# Nanobody variants against a Clostridiales HPr family protein

The target was an HPr family phosphocarrier protein from a Clostridiales bacterium.

Target sequence: MTTIKPHTRAHIRLSNQTEVISFIQDLCKQEDSFAIENSTGNHRVNAKSVIGVMYTMMDFPEELYLVNDTNDGFIPSFVDAYRIP

Starting nanobody, numbered sequentially: QVQLVESGGGLVQAGGSLRLSCGASGTDLSNAIVGWYRQASGKQRELVASIFSSGLTAYADSVKGRFTISRDNAKNTVYLQMNSLKPEDTAVYYCKAVYLSKYDAYPYWGQGTQVTVSS

All structures and binding effects here were computed rather than measured, and could be mistaken.

## CDR2 and the contacts around target Met58

The first variant carried p.Ile51Tyr, replacing a CDR2 residue that only grazed target Met54. Predicted binding decreased relative to the starting design, which remained the incumbent. The complex could not be modelled reliably. This nanobody position usually faces inward, so tyrosine may have disturbed the loop's support.

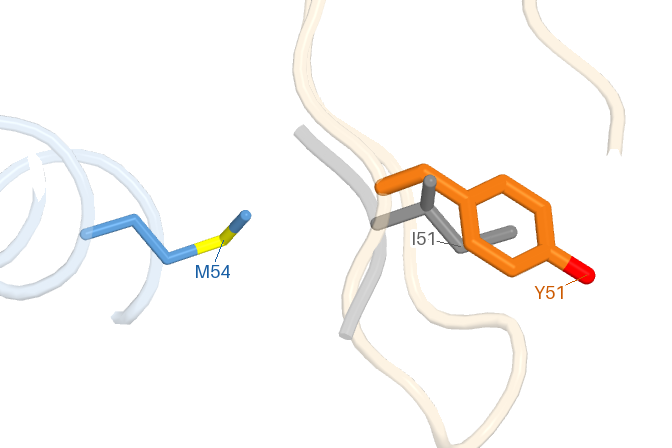
Binder p.Ile51Tyr near target Met54, with old side chains gray, new ones orange and target residues blue. Dashes in these pictures mark polar contacts in a single prediction; the text counts only contacts that most of the models share.

The next variant combined p.Ser54Thr, p.Lys96Val and p.Ser101Phe. Binder Ser54 had hydrogen-bonded to target Gln17, while Ser101 had no stable partner. Binder Lys96 had lain against target Met58, hydrogen-bonded to its backbone and formed a salt bridge with Asp59. Predicted binding moved sharply downward, and no dependable pose emerged. Valine cannot supply lysine's polar interactions, a plausible but unisolated cause.

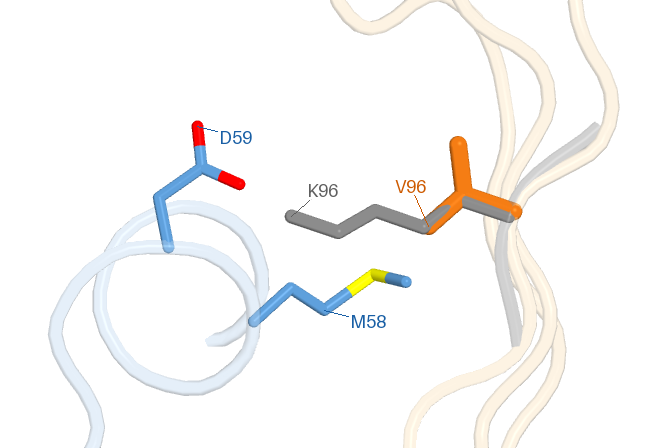
Binder p.Lys96Val by target Met58 and Asp59, overlaid on the incumbent's pose.

Replacements p.Ile33Val and p.Ile51Leu changed the CDR1 residue resting on target Met58 and the CDR2 residue grazing Met54. The pair seemed to hurt modelled binding and was dropped. With the pose uncertain, contacts offered no explanation, though valine would have less reach toward Met58.

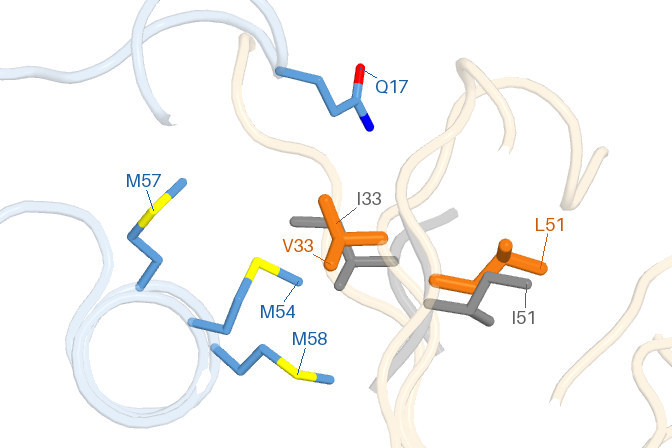
Binder p.Ile33Val and p.Ile51Leu with target Gln17, Met54, Met57 and Met58.

Then came p.Ile51Phe, p.Leu56Arg and p.Val98Tyr. Besides binder Ile51's light touch on target Met54, Leu56 had contacted target Gln17 and Ile21, with a backbone hydrogen bond to Gln17, and Val98 had met Met58. The combination was a large predicted loss and gave no reliable pose. Crowding by the larger side chains was one possible reason.

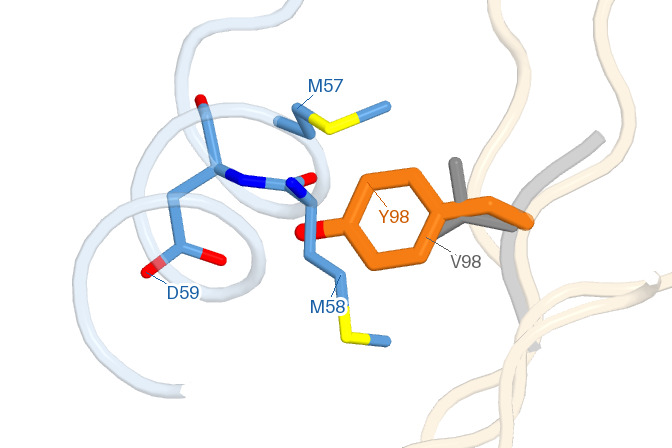
Binder p.Val98Tyr near target Met57, Met58 and Asp59, overlaid on the incumbent's pose.

## CDR1 and CDR3 around target Met57 and Pro61

Replacements p.Ile33Leu and p.Leu100Phe altered binder residues touching target Met58 and Met57, respectively. Calculations indicated that the pair strongly favored complex formation, and it became the incumbent. Binder Leu33 reached both methionines, while Phe100 spanned target Arg13, Ser15, Met57 and Pro61. Binder Ser50 gained contact with target Met58 and Tyr59 a backbone hydrogen bond to target Tyr55, although binder Asp104 now sat near the like-charged target Glu62. Broader nonpolar coverage probably explained the gain, but neither replacement was tested alone.

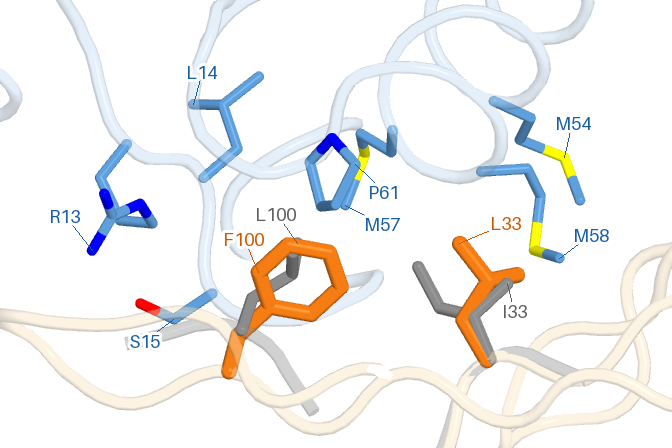
Binder p.Ile33Leu and p.Leu100Phe by target Arg13, Ser15, Met57, Met58 and Pro61, with the earlier binder overlaid on the new pose.

Replacement p.Pro107Gln changed a CDR3 residue with no persistent target contact. The variant was predicted to track the incumbent closely and was not kept. Glutamine only brushed target Pro61, apparently too lightly to matter.

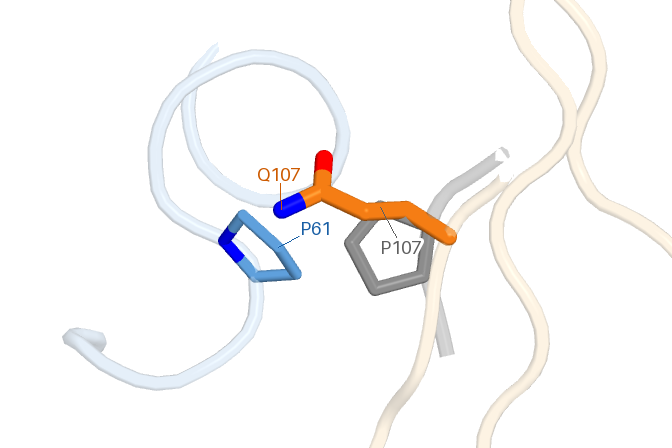
Binder p.Pro107Gln beside target Pro61.

In the variant with p.Gly35Ile and p.Val98Ala, the original glycine had skimmed target Met58 and the valine had contacted Met58 and Pro61. Predicted binding decreased steeply, and the pose was unresolved. Isoleucine may have intruded on the methionine's space, while alanine would offer it less nonpolar surface.

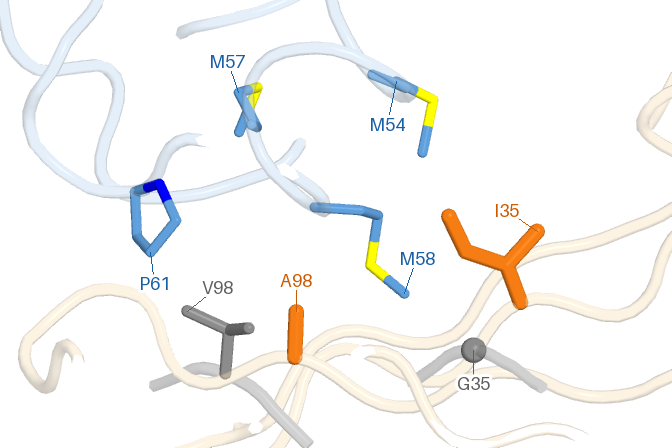
Binder p.Gly35Ile and p.Val98Ala with target Met54, Met57, Met58 and Pro61.

Replacement p.Gly35Asn changed the same glycine, at the edge of target Met58, on its own. The predicted direction was strongly downward, again without a trustworthy pose. Together with the isoleucine variant, this suggested little room for a side chain, polar or nonpolar.

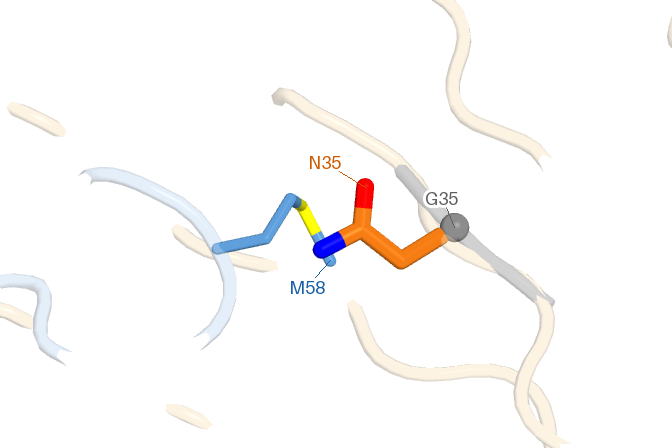
Binder p.Gly35Asn near target Met58, overlaid on the incumbent's pose.

Another variant joined p.Ile51Val, p.Phe100Ser and p.Ala105Tyr. Binder Ile51 had grazed target Met54, Phe100 had covered Arg13, Ser15, Met57 and Pro61, and Ala105 had touched Pro61 and Glu62. These changes seemed to hurt badly in the model, and the pose shifted. Binder Val51 still grazed target Met54, Ser100 made only a hydrogen bond to the Ser15 backbone, and Tyr105 retained only Pro61. Binder Tyr37 and Ser50 lost interactions with target Met58, and new contacts around Asn16 and Gln17 apparently did not compensate. Losing the phenylalanine ring was a likely contributor.

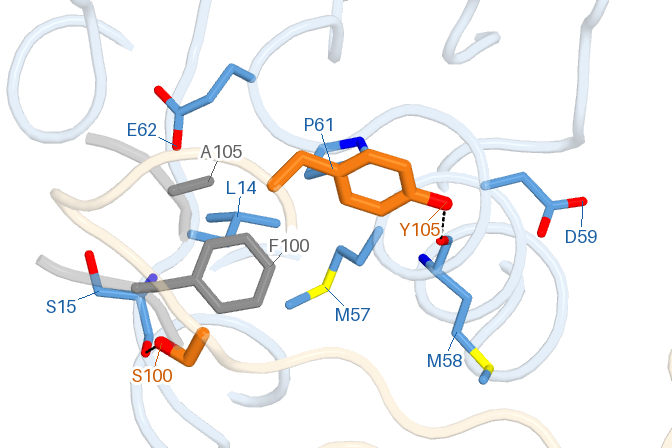
Binder p.Phe100Ser and p.Ala105Tyr with target Ser15, Met57, Pro61 and Glu62.

Replacements p.Leu33Phe, p.Leu56Ala and p.Tyr103Glu came next. Binder Leu33 had rested on target Met57 and Met58, Leu56 on Gln17 and Met54, and Tyr103 had made a backbone hydrogen bond to Arg13. The set was a major loss for predicted binding, and the binder could not be placed with confidence. Crowding at binder position 33 or lost coverage at 56 could each have contributed.

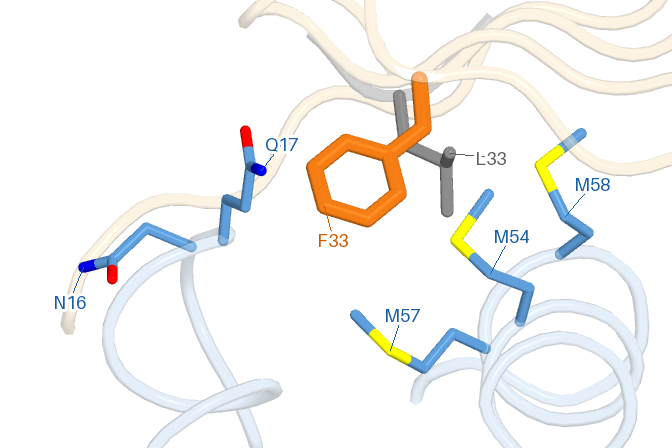
Binder p.Leu33Phe near target Met54, Met57 and Met58.

The pair p.Tyr103Arg and p.Pro107Gln changed the residue whose backbone bonded to target Arg13 and the proline lacking a steady partner. Calculations indicated a roughly neutral effect, so the incumbent stayed. Binder Arg103 kept the backbone bond and Gln107 brushed target Pro61, while binder Ser101 lost a backbone bond to target Ser15. A bond made through the main chain can plausibly survive a very different side chain.

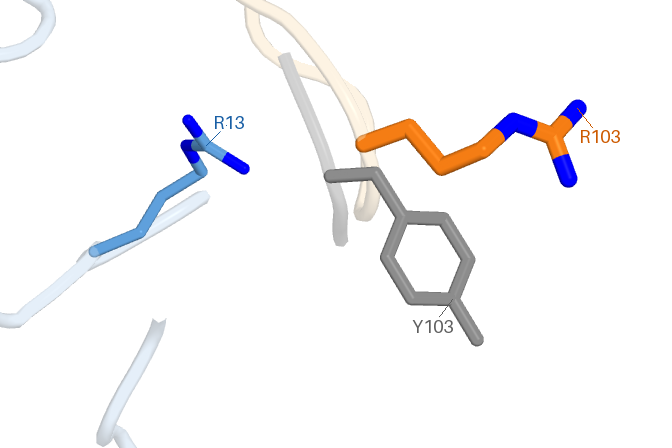
Binder p.Tyr103Arg beside target Arg13.

## The methionine patch and target Gln17

One variant brought together p.Leu33Tyr, p.Phe52Gln and p.Lys96Tyr. Binder Leu33 had contacted target Met57 and Met58, Phe52 had covered Gln17, Val20, Met54 and Met57, and Lys96 had touched Met58 and bonded to its backbone. The variant was expected to underperform the incumbent by a wide margin. It adopted a different pose, with binder Tyr33 against target Asp80, Ala81 and Arg83, Tyr96 hydrogen-bonded to Asp80, and Gln52 making only glancing contacts. Altering three methionine contacts at once probably spoiled the fit to the original site.

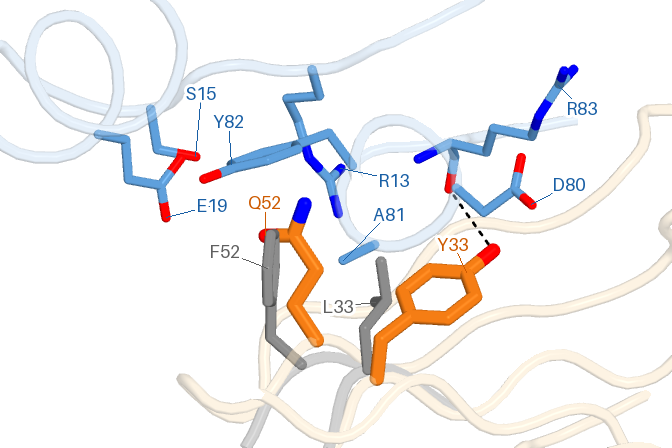
Binder p.Phe52Gln and p.Leu33Tyr near target Asp80, Ala81, Tyr82 and Arg83, with the earlier binder overlaid on the new pose.

Replacements p.Phe52Tyr, p.Ala58Ser and p.Val98Trp altered that same phenylalanine, an alanine touching target Ile51 and Met54, and the valine on target Met58 and Pro61. Predicted binding showed a large decrease, with no credible pose. Two added hydroxyls facing largely nonpolar surface, or tryptophan's bulk, might have been responsible.

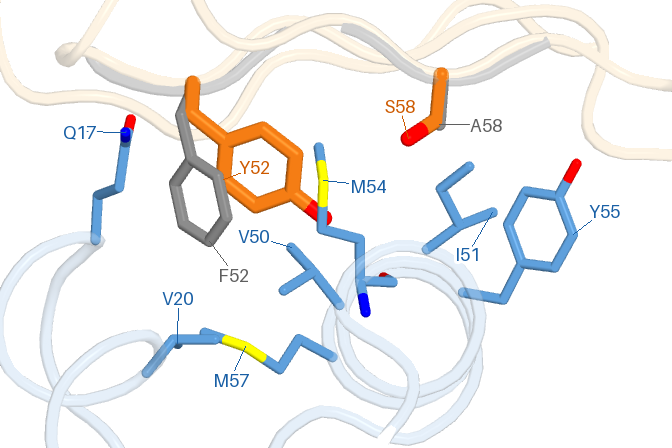
Binder p.Phe52Tyr and p.Ala58Ser by target Val20, Ile51, Met54 and Met57, overlaid on the incumbent's pose.

The pair p.Leu33Gly and p.Phe100Arg replaced two binder residues that shared target Met57 and extended to Met58 and Arg13, respectively. Predicted binding went far downward, and the pose was uncertain. Glycine would remove nonpolar coverage, while arginine would bring positive charge near target Arg13.

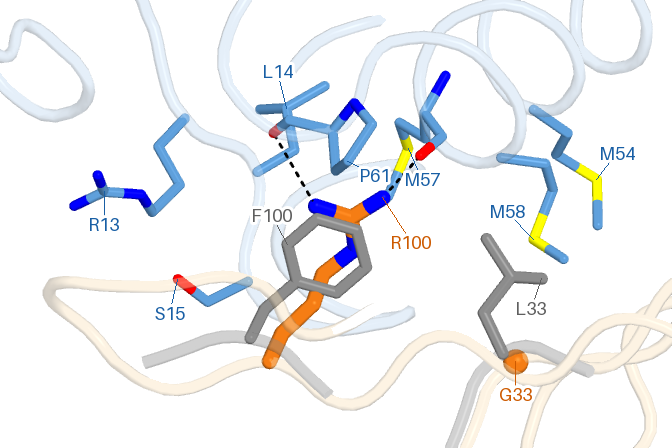
Binder p.Phe100Arg and p.Leu33Gly with target Arg13, Met57, Met58 and Pro61.

Replacement p.Ser54Arg changed the CDR2 serine that hydrogen-bonded to target Gln17. It seemed to help modelled binding and was carried into a new incumbent. Binder Arg54 lay along target Gln17, bonded to it through the backbone and added a hydrogen bond to Thr18. Binder Gly55 also gained a backbone bond to target Gln17, and Phe52 reached Asn16. Arginine's length and hydrogen-bond donors appeared to suit this polar edge.

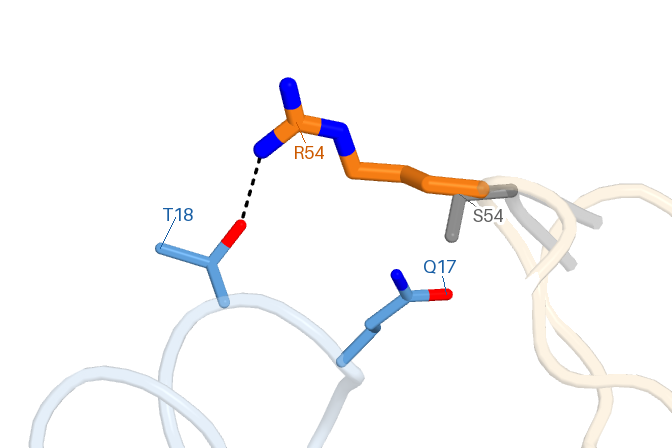
Binder p.Ser54Arg with target Gln17 and Thr18.

## The flanks at target Pro61 and Tyr55

Replacement p.Ala105Val enlarged a CDR3 residue touching target Pro61 and Glu62. It was predicted to be essentially binding-neutral and was set aside. Valine kept both contacts and added target Arg13, but the extra contact brought no evident benefit.

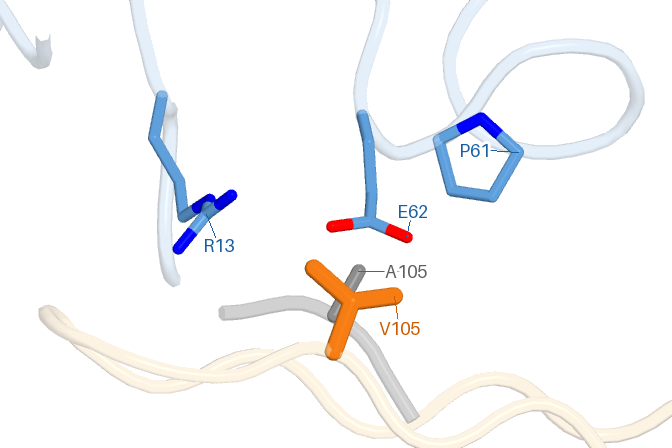
Binder p.Ala105Val with target Arg13, Pro61 and Glu62.

A further variant combined p.Ala58Leu, p.Ala105Val and p.Pro107Gln. Binder Ala58 had touched target Ile51 and Met54, Ala105 had touched Pro61 and Glu62, and Pro107 had no steady partner. Calculations indicated that the combination favored complex formation, and all three were kept. Binder Leu58 extended to target Tyr55, Val105 added Arg13, and Gln107 settled against Pro61. Binder Asp104 was also no longer close to target Glu62. Since the CDR3 replacements had each been neutral earlier, leucine's wider nonpolar contact was the likeliest contributor, though a joint effect remained possible.

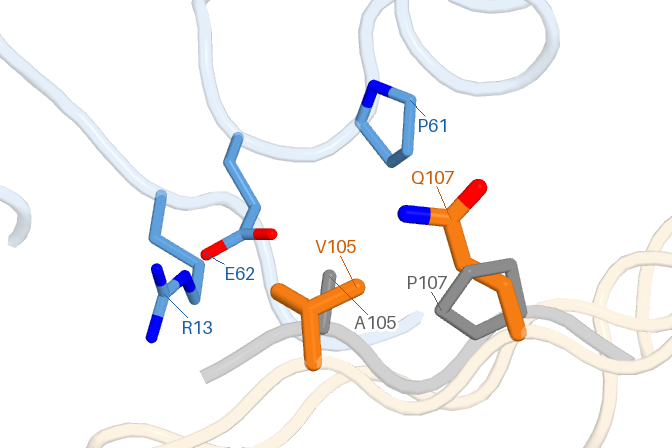
Binder p.Ala105Val and p.Pro107Gln with target Arg13, Pro61 and Glu62.

## The interface as a whole

That variant was the best overall, predicted to bind far better than the start, with a confidently modelled interface. It carried p.Ile33Leu, p.Ser54Arg, p.Ala58Leu, p.Leu100Phe, p.Ala105Val and p.Pro107Gln.

Final sequence: QVQLVESGGGLVQAGGSLRLSCGASGTDLSNALVGWYRQASGKQRELVASIFSRGLTLYADSVKGRFTISRDNAKNTVYLQMNSLKPEDTAVYYCKAVYFSKYDVYQYWGQGTQVTVSS

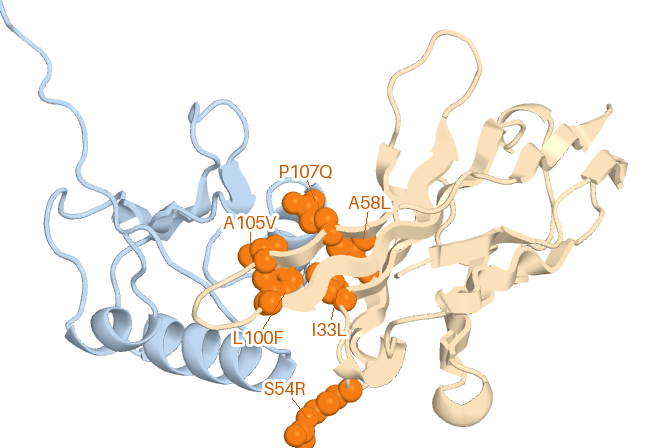
The final complex, with the target pale blue, the binder pale orange and side chains differing from the start as orange spheres.

The predictions favored close nonpolar coverage of target Met54, Met57 and Met58. On the binder, that meant leucine at 33, 56 and 58, phenylalanine at 52 and 100, and a compact valine at 98, with framework Leu47 against target Tyr55 and Met58. Polar groups fitted around this patch: binder Arg54 engaged target Gln17 and Thr18, Lys96 and Tyr37 bonded to the Met58 backbone, and Tyr37 also bonded to Asp59. Binder positions 103, 105 and 107 tolerated some variation.

The predictions argued against adding a side chain at binder Gly35 or replacing binder Ile51, despite their minimal target contact. They also disfavored variants that removed Lys96, put aromatics at 33 or 98, or made 52 or 100 more polar. Those latter warnings came from combined replacements, so the cost of each alone remained uncertain.